# Reshaping a minibinder for a bacterial surface antigen protein

We start with a helical minibinder of 67 residues, which lays its first two helices against a bacterial surface antigen domain-containing protein and reaches it with the fourth as well.

Here is the target: MAYRRSPIANSCLVLLLAGCTTLKSPPLYKSMTPEDVTLANQALDSALETQPSGQGSTWLNPQNNHSGSVTPTRTFRRQDGTYCRDYLETLAINGRYQQWRDTACRAADTRWIPVR

And here is the starting binder: QKMSPSLYYLLMSGNKKRIIAYLKNYLAEEDPEMADSLIKKIEGMSDKEAGDYLLNFFEKMEEEEDQ

Computed backbone of the complex, before any changes:
Amino acid sequence: MAYRRSPIANSCLVLLLAGCTTLKSPPLYKSMTPEDVTLANQALDSALETQPSGQGSTWLNPQNNHSGSVTPTRTFRRQDGTYCRDYLETLAINGRYQQWRDTACRAADTRWIPVR
Amino acid sequence: QKMSPSLYYLLMSGNKKRIIAYLKNYLAEEDPEMADSLIKKIEGMSDKEAGDYLLNFFEKMEEEEDQ
Repeated sequence: MAYRRSPIANSCLVLLLAGCTTLKSPPLYKSMTPEDVTLANQALDSALETQPSGQGSTWLNPQNNHSGSVTPTRTFRRQDGTYCRDYLETLAINGRYQQWRDTACRAADTRWIPVR
Repeated sequence: QKMSPSLYYLLMSGNKKRIIAYLKNYLAEEDPEMADSLIKKIEGMSDKEAGDYLLNFFEKMEEEEDQ
């Protein structure tokens, strides 16, 4: 009874032991099948290679109804001349939805490499 | 290094040349010692082994950061 009280200011580091364990939802990309990854990677390369900023590519795996999208949001060049794009990526898997803002740069073989 | 969908796709692809390009050109900007160490570690691995090793390495790092 006496220890139900948490002096937040000075005990957050110590009393956070009781409240410091947080359950985080696992990232949805860990739930992707190899076929999902292939489709998502094709959509990512296609969107970054061909779509103007603000327009995306989507994918759907009909075997499991997993889906996602990649929407470029900005294009810029690094000092070494490499073209890079910021983008928004979404995944929708088993009723869960997640999104990421990320950046990738174009490799010589027309594949895009993450940089964050 | 935080895992992201695009990094996950890169590592799952098992393309060691592209993985090394990521390590050399982008991870090294944030942590050059880690990048050099990882490049050296995967140097003698096959493409699939390199992707699998790094996937496990970054996942373990995230678990330690969450503790």

Every structure and outcome we will see is computed, and none rests on a binding measurement.

On the binder's first helix, P5, Y8 and Y9 settle among target Y29, V37, E89 and W100. On its second, Y22 and Y26 cover the target stretch from I113 to V115, while E29 pairs with target R78. Acidic residues on its fourth meet target K24 and K30. We build each candidate from the best design so far, the reference, and compare the two.

## S6N and L10I

Binder S6 hydrogen-bonds to target Y87, and both it and L10 rest on target P114. With these substitutions, predicted affinity decreases. Those contacts survive, and N6 adds a bond to target D102, but binder S4 loses its own bond there. Perhaps the larger asparagine displaces its neighbours.

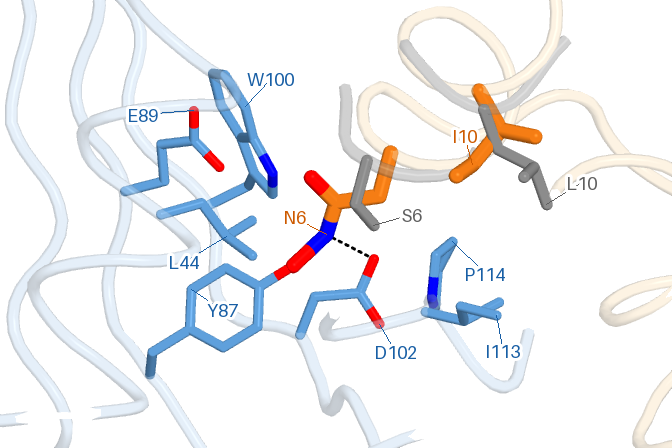
S6N and L10I near target Y87, D102 and P114, with old side chains gray, new ones orange and target residues blue. Each close-up shows one of several predicted models, with close polar atoms joined by dashes; only those that persist from model to model count as bonds in the text.

## Q1F, S4T and S6G

Here S6 changes along with Q1, which bonds to the backbone of target R116, and S4, which bonds to target D102. Predicted affinity holds about level, and we keep the reference. T4 retains the bond, F1 finds no lasting partner, and G6 only grazes the target. The bonds from Q1 and S6 appear dispensable.

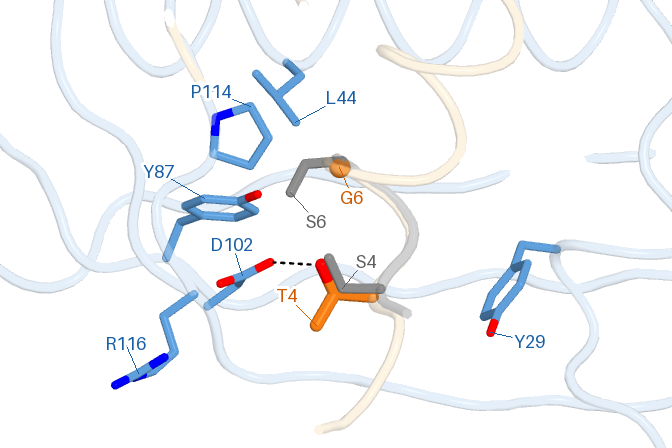
S6G and S4T beside target Y87, D102 and P114.

## Y8R and D66E

Binder Y8 lies against target Y29 and V37, and D66 forms a salt bridge with target K24. This pair decreases predicted affinity. R8 bonds to target Y29 but leaves V37, and E66 has no stable contact. Losing the ring's flat packing surface may matter, as may losing the bridge.

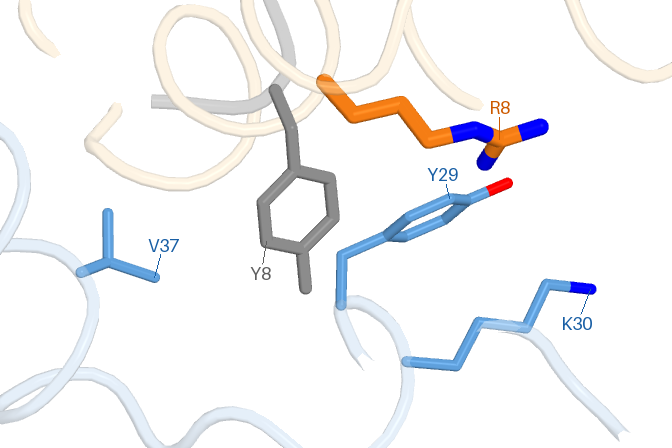
Y8R beside target Y29, K30 and V37.

## P5L, S6W and E59Q

Binder P5 nestles among target Y29, E89 and W100, next to S6 on target Y87 and P114, while E59 leans on target K30. Predicted affinity decreases sharply. No reliable bound arrangement emerges, so we cannot read new contacts. A reasonable guess is that leucine and tryptophan overcrowd the start of the helix.

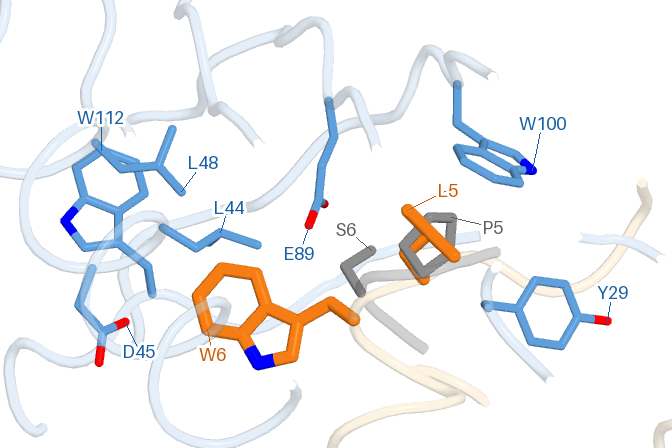
S6W and P5L with target Y29, L44, E89 and W100.

## P5Y and E29W

This candidate replaces the same tucked-in proline, together with binder E29, the salt-bridge partner of target R78. We see a large decrease in predicted affinity, and again the binder cannot be placed with confidence. Bulk at position 5 is a shared suspect, although tryptophan also removes the charge at 29.

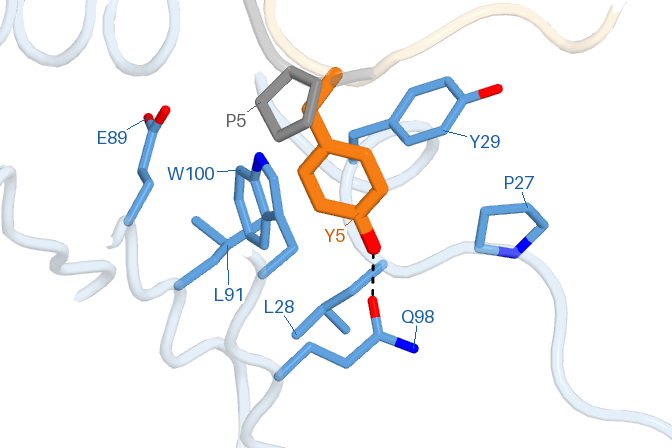
P5Y among target Y29, E89 and W100.

## Q1Y, Y8I and Y26M

Binder Y26 spans target R78, C105, I113 and V115; Q1 meets target R116, and Y8 meets target Y29 and V37. The result is a steep decrease in predicted affinity. M26 loses target R78, I8 loses target V37, and Y1 holds nothing steadily. The two aliphatic replacements probably cover these surfaces less well than rings do.

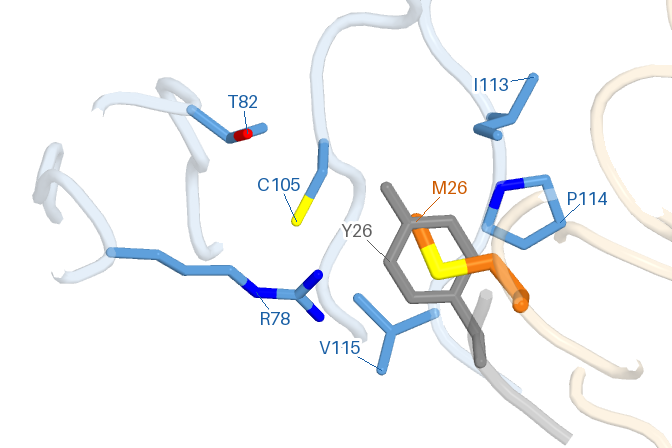
Y26M facing target R78, C105, I113 and V115.

## S6G, Y9R and D66E

Binder Y9 sits against target M32, V37, A40 and N41 and hydrogen-bonds to E89. Binder S6 bonds to target Y87, and D66 pairs with target K24. Predicted affinity increases, and all three substitutions enter the new reference.

R9 keeps much of the tyrosine's packing, bonds to target N41 and forms a salt bridge with target E89. Arginine seems well suited, with a long stem for the nonpolar surface and a charged tip for the acid. G6 only brushes the target, and E66 keeps the bridge. Both appeared earlier without a gain, so R9 is the likeliest contributor, though it is not isolated.

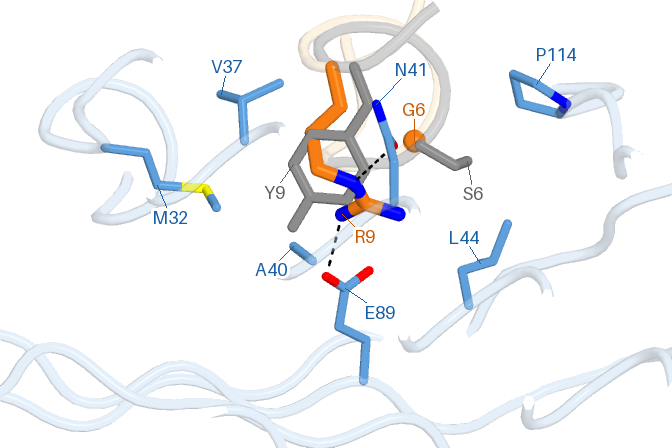
Y9R and S6G near target V37, N41, E89 and P114.

## S4G, N25K and D52E

Binder S4 bonds to target D102, N25 skims target R78, and D52 has no regular partner. Predicted affinity is essentially unchanged, so the reference stands. G4 gives up the bond. K25 gains a salt bridge to target D80 and a bond to T82, but brings its positive charge near target R78. These effects may cancel.

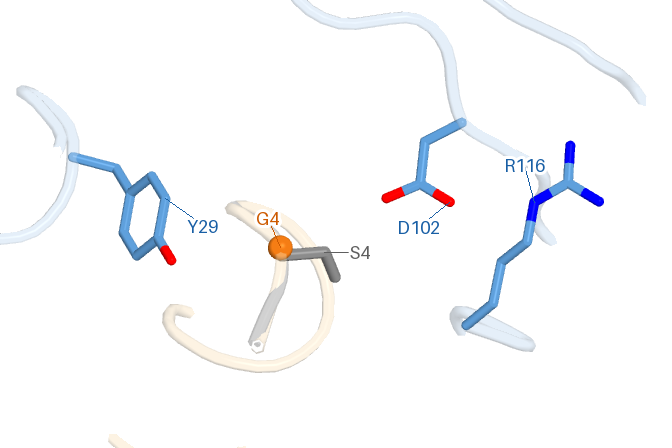
S4G near target Y29, D102 and R116.

## Q1H, R18V and Y22L

Binder R18 bridges to target D109, lies along R111 and bonds to the backbone of W112. Binder Y22 covers target P114, and Q1 is now unengaged. Predicted affinity decreases greatly. V18 keeps only the packing on target R111, and L22 shifts to target I113. H1 bonds to target R116, apparently too little to offset the losses on the second helix.

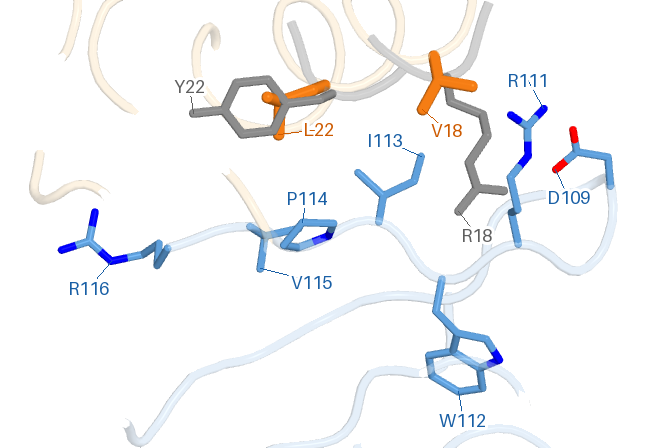
R18V and Y22L along target D109, R111, W112, I113 and P114.

## M3F, E62D and E66D

Binder M3 holds target Y29 through both side chain and backbone, while E62 and E66 pair with target K30 and K24. A large decrease in predicted affinity follows. F3 still touches target Y29 but loses the backbone bond, and neither aspartate keeps its bridge. Since the charges are unchanged, reach may be part of the explanation.

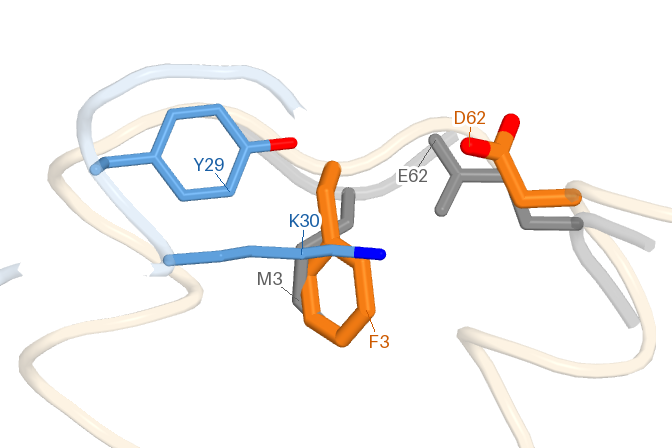
M3F and E62D beside target Y29 and K30.

## L7Y, R18Y and E59D

Binder R18 engages target D109, R111 and W112, L7 grazes target P114 and R116, and E59 now bridges to target K30. Here predicted affinity decreases. Y7 stays peripheral and D59 keeps the bridge. Y18 packs against the target and hydrogen-bonds to its D109, but lacks arginine's salt bridge and backbone bond, which may be the cost.

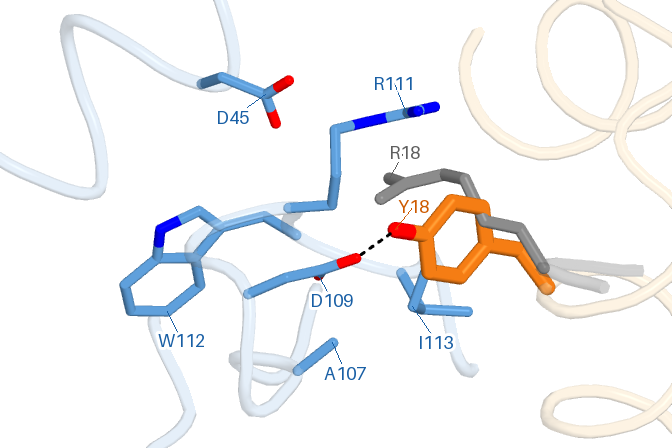
R18Y among target D109, R111, W112 and I113.

## N25W and E66Y

Binder N25 makes only glancing contact with target R78, and E66 pairs with target K24. With aromatics at both positions, predicted affinity decreases steeply. W25 finds no steady contact, and Y66 rests on the lysine without a charge to pair with it. The lost bridge may contribute, but the contacts hardly explain so large an effect.

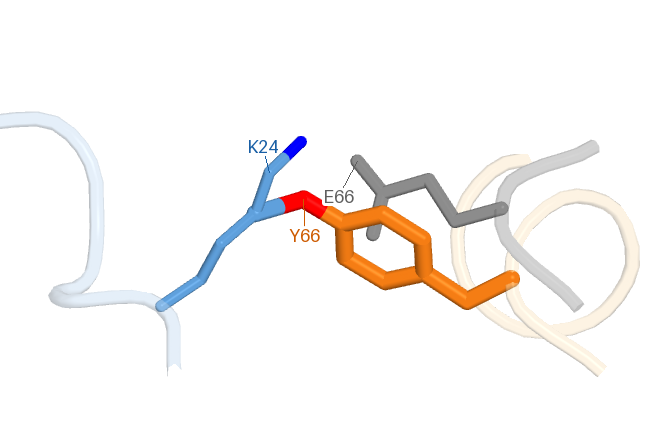
E66Y beside target K24.

## P5V, Y8E and Y26I

Binder P5 touches target Y29 and W100, Y8 touches target Y29 and K30, and Y26 covers the patch beside target R78. Together the substitutions greatly decrease predicted affinity. V5 keeps its neighbours and E8 even bridges to target K30, but I26 loses target R78, and binder R9 loses its bond to target N41. Again, removing the rings may unsettle the fit.

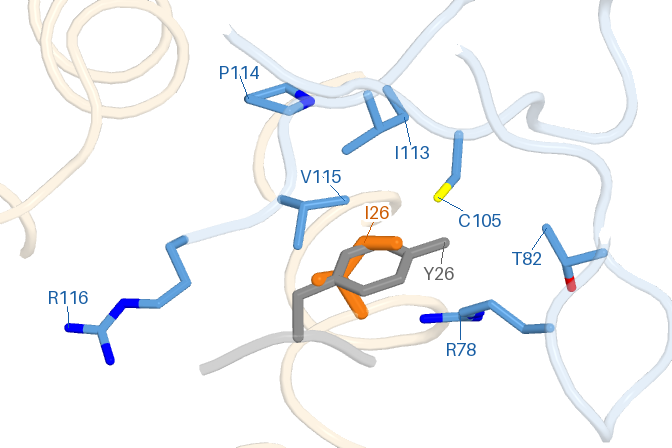
Y26I facing target R78, C105, I113 and V115.

## S4F, E62A and E66W

These three binder residues all make polar contacts, with target D102, K30 and K24 respectively. The candidate shows a decrease in predicted affinity. F4 lies against target W100, D102 and R116, while A62 and W66 have no lasting partners. The added packing seems not to repay the lost salt bridges.

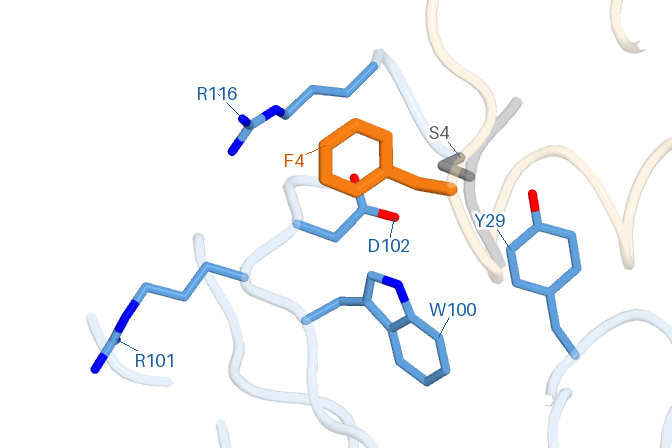
S4F near target W100, D102 and R116.

## R9V, N25S and E62K

Binder R9 reaches across target V37 and its neighbours to N41 and E89. Binder N25 skims target R78, and E62 pairs with target K30. Predicted affinity decreases by a wide margin. V9 touches only target V37, S25 remains marginal, and K62 loses the bridge. Both the short side chain at 9 and the reversed charge at 62 are plausible causes.

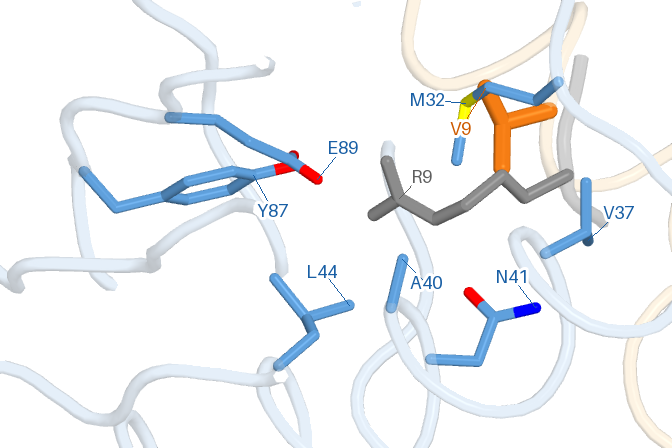
R9V among target M32, V37, N41 and E89.

## M3V, S4L and Y26F

Binder M3 holds target Y29, S4 bonds to target D102, and Y26 spans target R78, C105, I113 and V115. There is little change in predicted affinity, and the reference stays. V3 keeps the backbone bond, and L4 rests on target W100 and D102. F26 retains all of the tyrosine's partners, suggesting that the ring matters more than its hydroxyl.

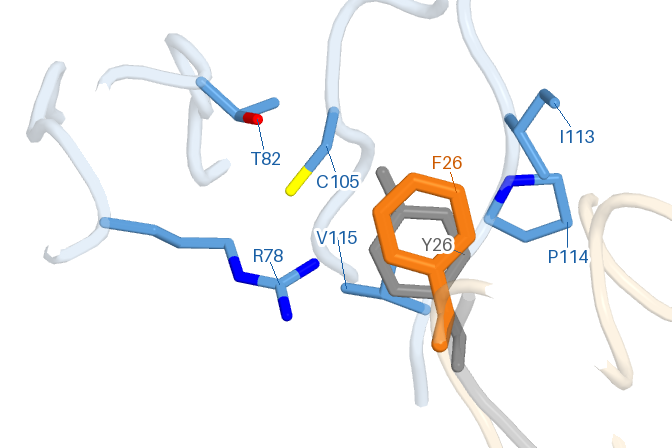
Y26F facing target R78, C105, I113 and V115.

## S4G and S13E

Binder S4 bonds to target D102, and S13 lightly touches target N41. Predicted affinity increases, and we carry both substitutions forward. Neither new residue does more than brush the target, but binder P5 regains target E89 and L7 settles against target R116. Glycine may let the helix seat differently. Yet S4G also appeared in a neutral candidate, so the cause remains uncertain.

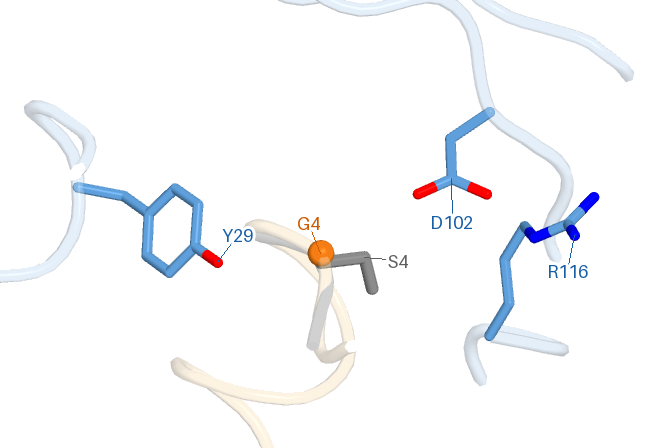
S4G with target Y29, D102 and R116.

## S4G, S6G, Y9R, S13E and D66E together

That last candidate is the best overall, with a confidently modelled interface and a large increase in predicted affinity over the start.

Its sequence is: QKMGPGLYRLLMEGNKKRIIAYLKNYLAEEDPEMADSLIKKIEGMSDKEAGDYLLNFFEKMEEEEEQ

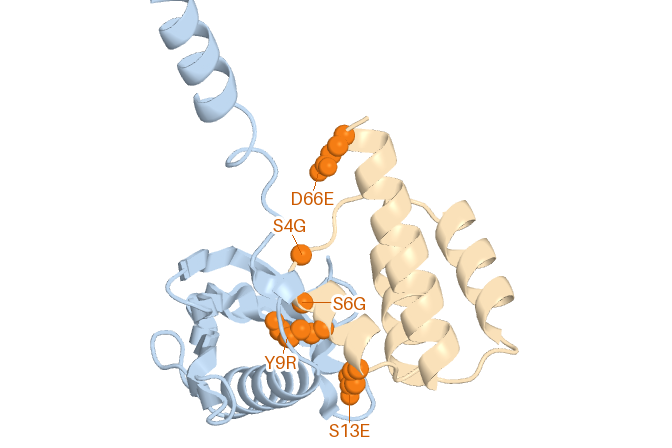
The final complex, with the target pale blue, the binder pale orange and side chains that differ from the start as orange spheres.

So what does this target want? Because the substitutions come in groups, our answers are inferences. On the first helix, the predictions favor proline at 5 against target Y29 and W100, a very small residue at 6, an aromatic ring at 8, and arginine at 9 reaching target N41 and E89. On the second, they favor arginine at 18 beside target R111 and W112, tyrosine at 22 near target V115, a ring at 26 spanning target R78 and its nonpolar neighbours, and glutamate at 29 to pair with that arginine.

On the fourth helix, they favor glutamates at 59 and 62 facing target K30. An acid at 66 also looks preferable to an aromatic, although its bridge to target K24 is not a steady feature of the final model. Binder position 4 tolerates variety. The predictions argue against adding bulk at 5 and 6, shortening the arginines, trading away the rings, or removing the negative charge that faces the target's lysines.